# Side-chain changes in a nanobody designed against a Gordonia LuxR family regulator

The target is a LuxR family transcriptional regulator from *Gordonia*.

Target sequence: MTNAIVREHYSSPVLSDREVDVLVRWVADRPMREIARDLFITDATVRTHLVRIRGKYRAAGRPATTKIALLVRAIEDGYTTINEIAASVGRANAPAAQPCDGAVRRPGRLAG

Starting nanobody, numbered sequentially along the chain: EVQLVESGGGLVQAGGSLRLSCVASGIELFLQEMAWYRQPPGNERDWVATIKHRRIEYADSVKGRFTVSRDNAKNTLYLQMNSLEPEDTATYYCWDKNSKIWGQGTLVTVSS

All structures and binding outcomes here are computed, and none has been tested by experiment.

## 1. F30N

In the starting design, the first reference, CDR1 residue Phe30 lies against the target's Glu84, Ile85 and Ser88. With F30N, predicted affinity is much lower. No reliable pose emerges, probably because a small polar amide cannot cover this stretch of helix as a ring does.

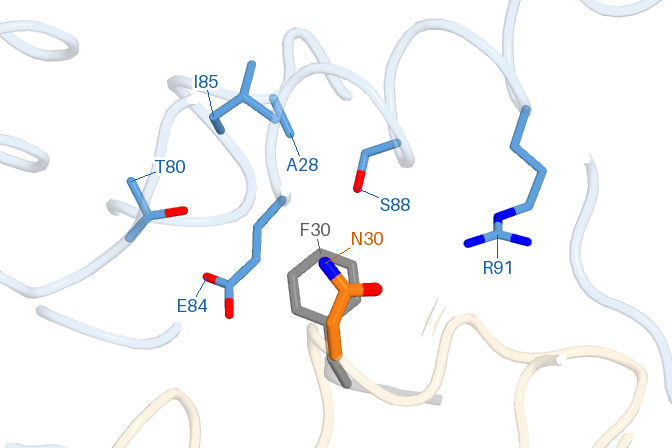
F30N near target Glu84, Ile85 and Ser88, with the old side chain gray, the new one orange and target residues blue. Here and below, any dashes link polar atoms that lie close in one sampled model; the text goes by what most predictions agree on, which may be fewer bonds.

## 2. E28M, F30L and L31I

Besides replacing Phe30, this mutant alters Glu28, which forms a salt bridge with target Arg91, and Leu31, which contacts target Val24, Arg25 and Arg30. It is predicted to bind far worse. Its placement is uncertain, and the lost charge, lost ring and added β-branching could each contribute.

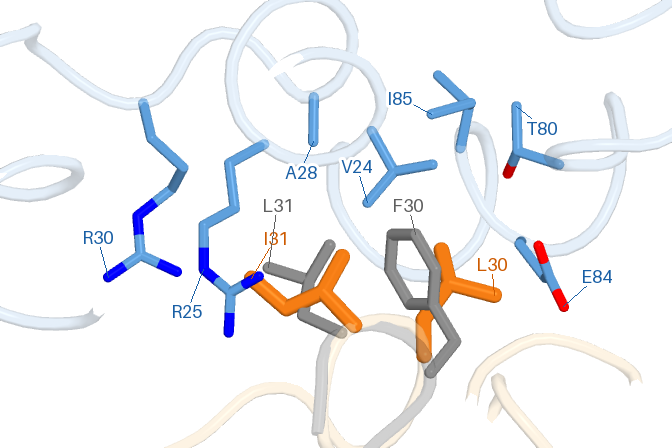
F30L and L31I, overlaid on the reference pose, near target Val24, Arg25 and Ile85.

## 3. E28Q and L31P

E28Q neutralizes the partner of target Arg91, while L31P replaces a leucine whose backbone hydrogen-bonds to target Arg25. The pair is computed to be strongly unfavorable, leaving no dependable pose. Proline may distort CDR1, although its effect cannot be separated from the missing charge.

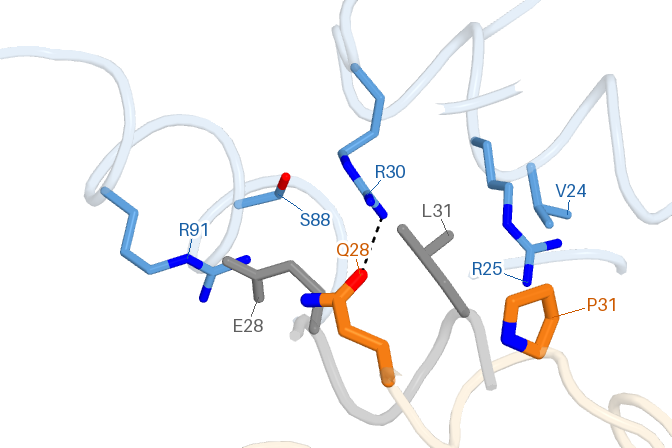
L31P and E28Q beside target Val24, Arg25 and Arg91.

## 4. L31G and R55V

L31G removes the side chain resting on target Val24, Arg25 and Arg30; R55V replaces a CDR2 arginine that only grazes target Asp17. Predicted affinity falls sharply, and the complex cannot be modelled with confidence. Lost leucine packing is the likelier cause, since Arg55 makes so little contact.

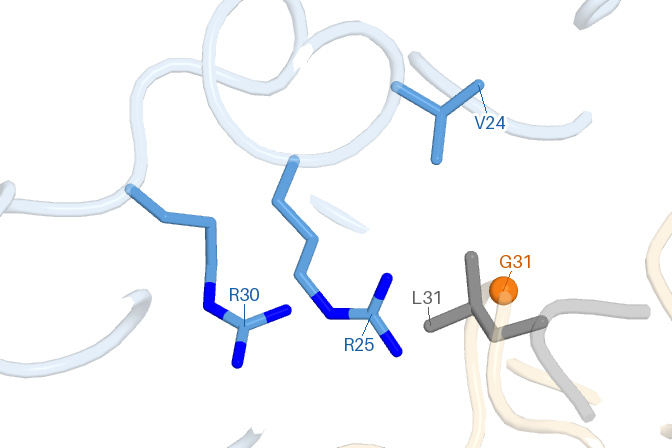
L31G facing target Val24, Arg25 and Arg30.

## 5. H53Y, I56P and S99E

His53 in CDR2 leans on target Val20 and Val24, whereas Ile56 and CDR3's Ser99 have no lasting contacts. Changing all three gives a mutant predicted to bind worse. With no trustworthy pose, the cause remains open, though proline could constrain CDR2.

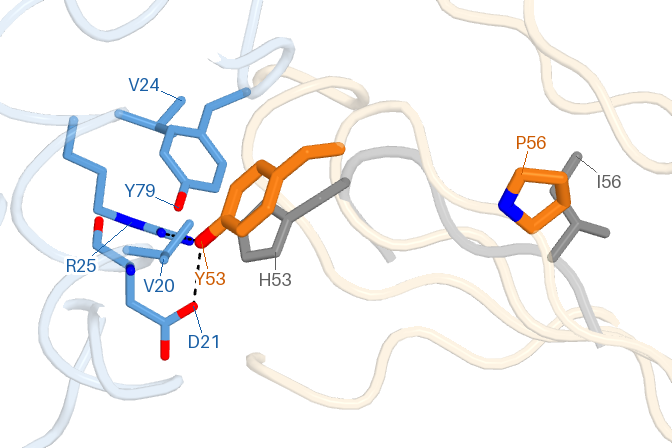
H53Y and I56P near target Val20, Asp21 and Val24.

## 6. H53N, R54V and R55A

These changes shorten consecutive CDR2 residues: His53 on the target's valines, Arg54, hydrogen-bonded to the backbone of target Gly78, and the peripheral Arg55. Predicted affinity is far lower. No convincing pose is found, perhaps because the smaller side chains cannot reach the target.

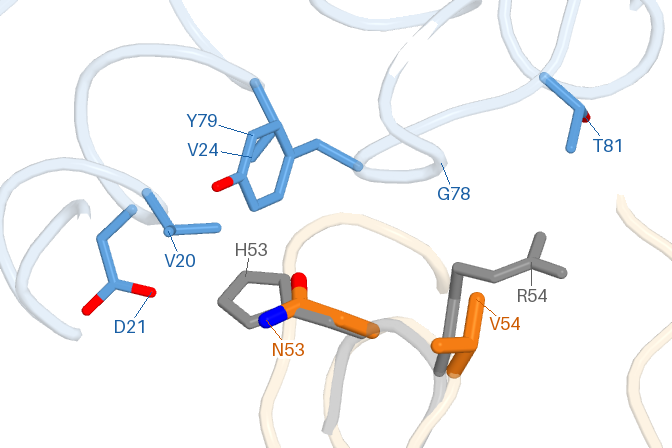
H53N and R54V, superposed on the reference pose, near target Val20, Val24 and Gly78.

## 7. L31E and R54N

L31E puts a charge where leucine meets target Val24 and Arg25, and R54N shortens the residue reaching target Gly78. Together they are computed to be highly unfavorable, with no settled pose. Despite the nearby target arginines, a carboxylate may be poorly suited to lying against valine.

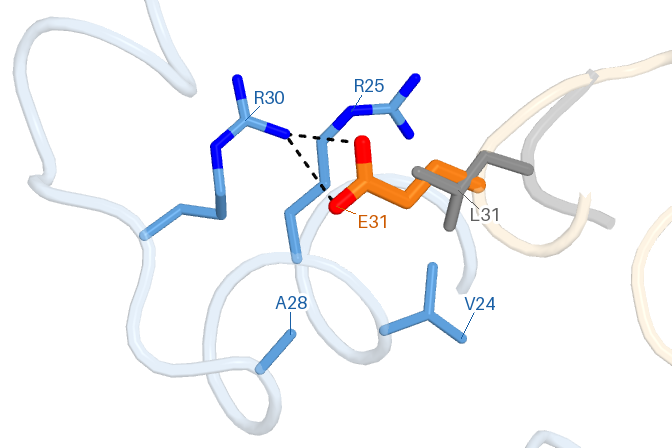
L31E among target Val24, Arg25, Ala28 and Arg30.

## 8. E28D and R55K

Both changes conserve charge, at Glu28, which contacts target Ser88 and Arg91, and at Arg55, near target Asp17. Predicted affinity is essentially unchanged, and the reference stays.

Asp28 forms salt bridges with target Arg30 and Arg91 and a hydrogen bond to Ser88, while Lys55 makes no stable contact. The binder's Arg54 loses its packing on target Gly78, and its Ala73 loses a backbone hydrogen bond to Arg91, so gains and losses may cancel.

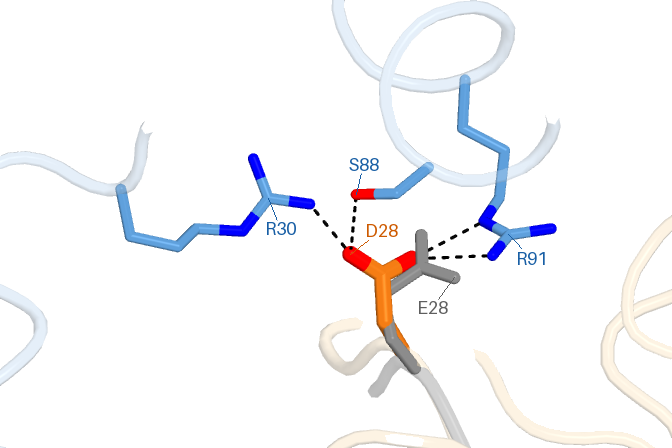
E28D with target Arg30, Ser88 and Arg91.

## 9. E28F, F30Y and H53R

This mutant replaces the glutamate paired with target Arg91, adds a hydroxyl to the ring on target Glu84, Ile85 and Ser88, and exchanges the histidine on target Val20 and Val24. It is predicted to bind far better and becomes the reference.

In a shifted pose, Phe28 spreads over target Arg30, Ser88, Arg91, Asn93 and Ala94. Tyr30 rests on target Glu84 and hydrogen-bonds to Ser88, while Arg53 contacts target Val20. The binder's Arg54 takes over from its Arg70 as the salt-bridge partner of Glu84. This rearrangement may underlie the gain, but no single change can be credited.

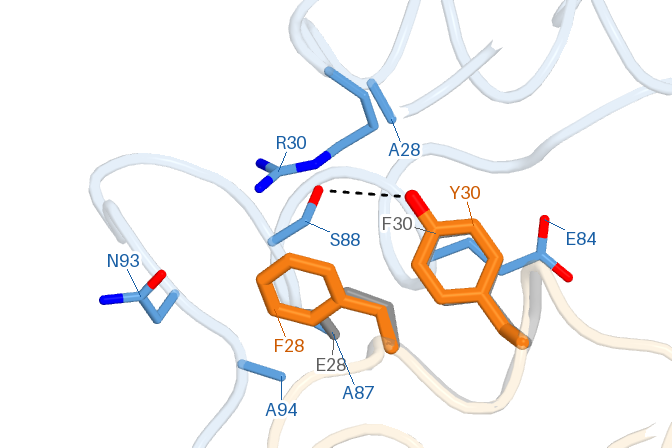
E28F and F30Y near target Arg30, Glu84 and Ser88, with the old binder laid onto the new pose.

## 10. F28E and S99T

F28E returns glutamate in place of the ring lying across target Arg30, Ser88 and Arg91, and S99T adds a methyl group to a residue without steady contacts. Predicted affinity is higher, so both are carried forward.

The pose moves again. Glu28 regains its salt bridge to target Arg91, which framework residues Asn72 and Asn75 also engage. Tyr30 loses its hydrogen bond, and Thr99 merely brushes target Arg37 and Asp38. Charge pairing may outweigh the ring's packing, though threonine could contribute.

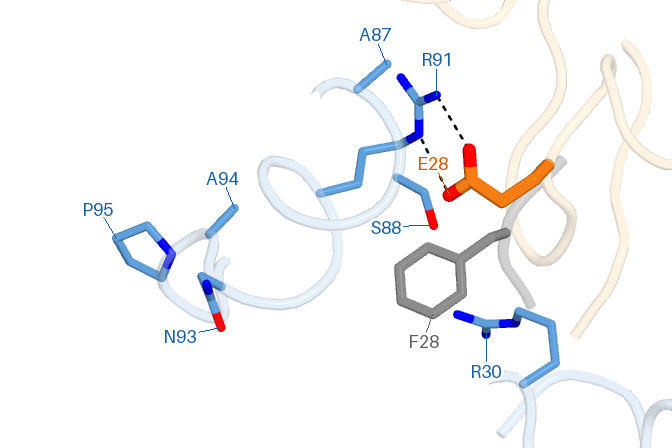
F28E near target Arg30, Ser88 and Arg91.

## 11. Y30N and T99V

Y30N removes the ring on target Glu84, and T99V makes a light contact with target Arg37 and Asp38 nonpolar. The combination is computed to be very unfavorable.

Val99 settles against target Asp38, but Asn30 scarcely reaches Glu84, and the displaced binder loses Arg53's contact with target Val20. As with F30N, the missing ring is a plausible cause.

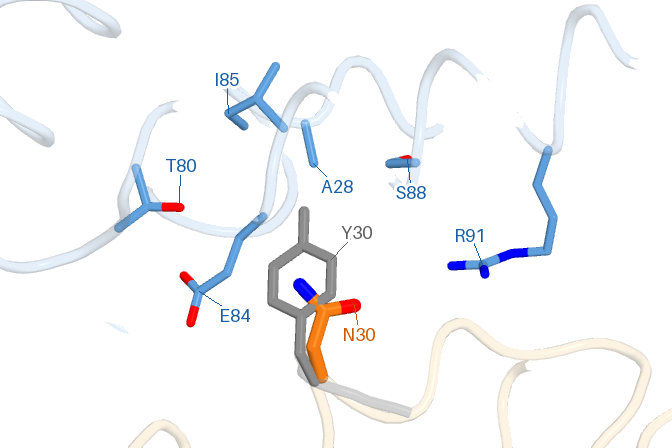
Y30N opposite target Glu84, Ile85 and Ser88.

## 12. I27R

Ile27 in CDR1 has no persistent contact with the target. With I27R, the mutant is predicted to bind better and becomes the reference.

Arg27 lies against target Glu34 and Asp38 and forms salt bridges with both. The binder also gains hydrogen bonds from Gln32 to target Asp38 and from Asn98 to target Arg25. A long, positive side chain appears to complement this acidic helix face.

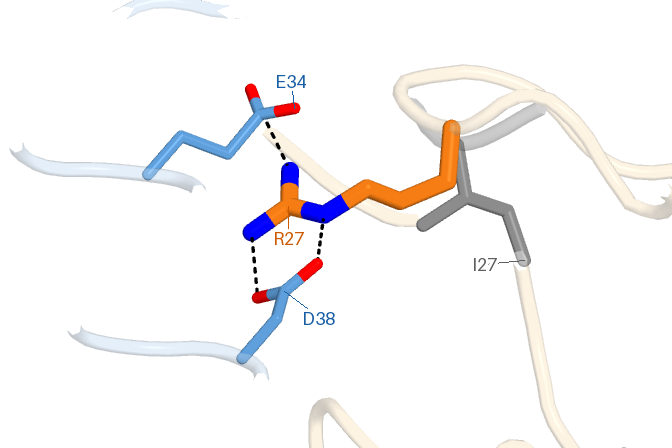
I27R beside target Glu34 and Asp38.

## 13. G26D, Y30F and R54K

Gly26 skims target Arg30 and Glu34, Tyr30 sits on target Glu84, and Arg54 pairs with that same glutamate. Changing all three makes predicted affinity much lower.

Asp26 finds no stable partner, Phe30 stays on target Glu84, and Lys54 hydrogen-bonds to the target's Gly78 backbone instead of forming the salt bridge. Arg27's packing and Gln32's hydrogen bond at target Asp38 also disappear. Weaker engagement of both acidic patches may explain the decline.

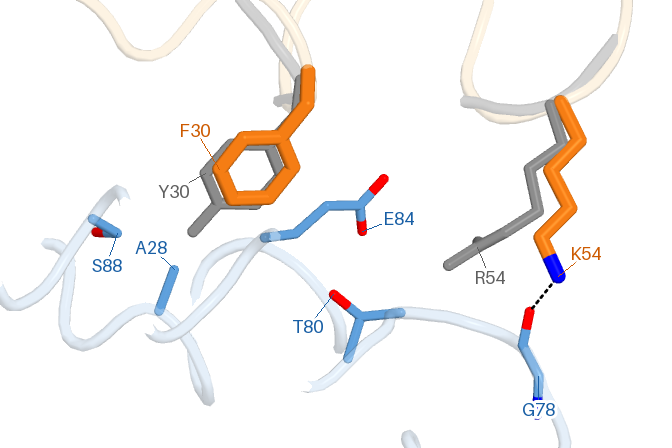
Y30F and R54K near target Gly78 and Glu84, with the old binder placed on the new pose.

## 14. R27N and E28Y

These changes neutralize Arg27, paired with target Glu34 and Asp38, and Glu28, paired with target Arg91. The mutant is predicted to bind much worse and has no reliable pose. Because phenylalanine was tolerated at position 28, losing Arg27 may matter more, but neither change is isolated.

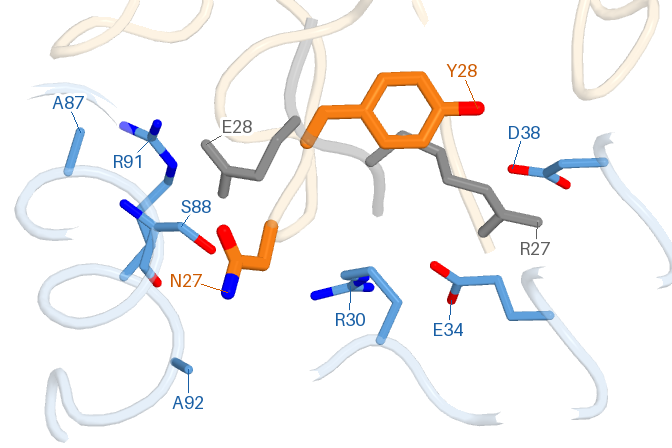
R27N and E28Y, overlaid on the reference pose, near target Glu34, Asp38 and Arg91.

## 15. K52G and N98G

Lys52 forms a salt bridge with target Asp21, and Asn98 hydrogen-bonds to target Arg25 and the Asp38 backbone. Glycine at both positions is computed to be strongly unfavorable. The binding mode becomes uncertain, presumably because polar anchors vanish and both loops gain flexibility.

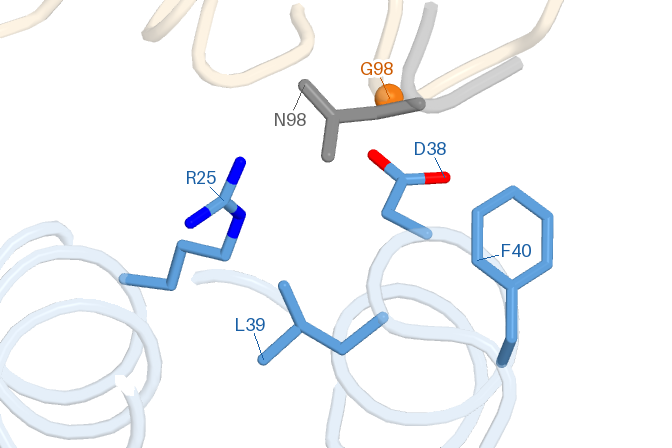
N98G, superposed on the reference pose, near target Arg25, Asp38 and Phe40.

## 16. Y30V

Y30V alone replaces the ring covering target Glu84. Predicted affinity drops steeply, and no credible pose remains. Hydrophobicity seems insufficient here: short, branched valine probably lacks the reach and flat surface of an aromatic residue.

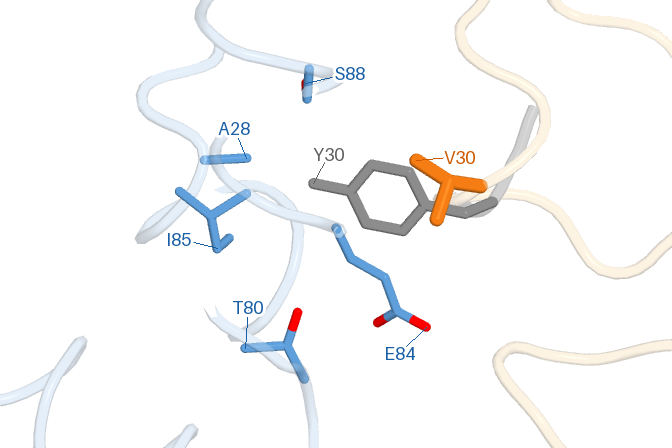
Y30V facing target Glu84, Ile85 and Ser88.

## 17. Y30F and R53Y

Y30F removes the hydroxyl from the ring on target Glu84, and R53Y replaces the arginine against target Val20. This mutant is predicted to bind far worse.

Both new residues nevertheless make broader contacts as the pose shifts. Phe30 touches target Val24, Glu84, Ile85 and Ser88, while Tyr53 covers target Val20 and Val24 and hydrogen-bonds to Asp21 and Arg25. However, Arg27 parts from target Glu34, and Gln32 from target Asp38, so local gains may come at the expense of the wider fit.

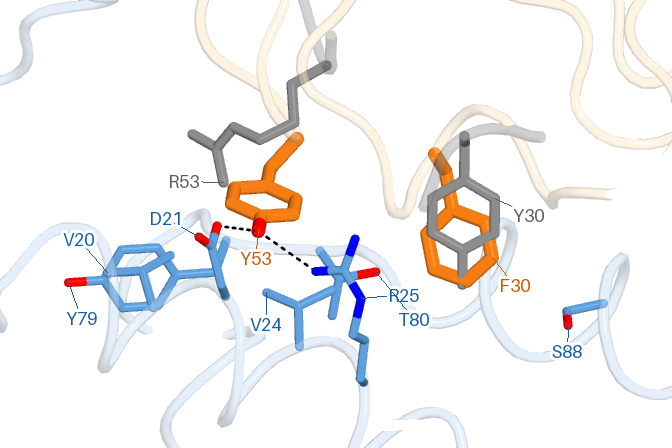
Y30F and R53Y near target Val20, Asp21, Val24, Arg25 and Ser88.

## 18. E28H, R54H and N98A

These changes remove Glu28's salt bridge to target Arg91, Arg54's to target Glu84, and the amide of Asn98 beside target Arg25 and Asp38. Predicted affinity is much lower, with no well-defined pose. The polar losses probably add up, though their shares are unknown.

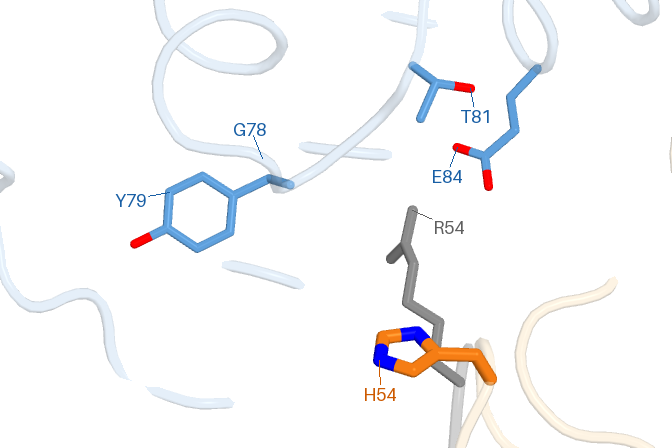
R54H, laid onto the reference pose, near target Gly78 and Glu84.

## The final design and what the target wants

The best design is mutant 12, which carries I27R, F30Y, H53R and S99T. It has a confidently modelled interface and is predicted to bind far better than the start.

Final sequence: EVQLVESGGGLVQAGGSLRLSCVASGRELYLQEMAWYRQPPGNERDWVATIKRRRIEYADSVKGRFTVSRDNAKNTLYLQMNSLEPEDTATYYCWDKNTKIWGQGTLVTVSS

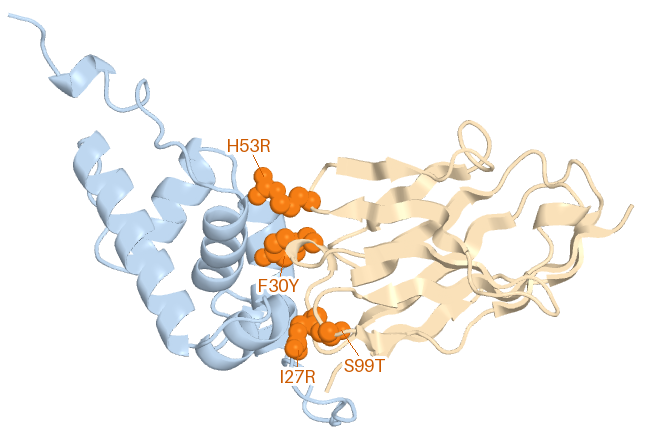
The final complex, with the target pale blue, the binder pale orange and side chains differing from the start as orange spheres.

The predictions favor complementary charges around a CDR1 packing core. On the binder, they point to arginine at 27 for target Glu34 and Asp38, an acid at 28 for Arg91, lysine at 52 for Asp21, and arginine at 54 for Glu84. Of these, only Arg27 is supported by an isolated change.

Binder position 30 appears to need an aromatic ring, with tyrosine in the best designs. Leucine suits position 31, against target Val24 and Arg25, and arginine at 53 accompanies the largest predicted gain. The binder's Gln32 and Asn98 supply hydrogen bonds to target Arg25 and Asp38, while its framework residues 72, 73 and 75 hold target Arg91.

The predictions disfavor small residues at binder position 30. Replacing Leu31, introducing Tyr53 and removing several polar anchors also look unpromising, although all were tried only in combinations. Extra local contacts appear to be of little value when they pull the binder away from its charged partners.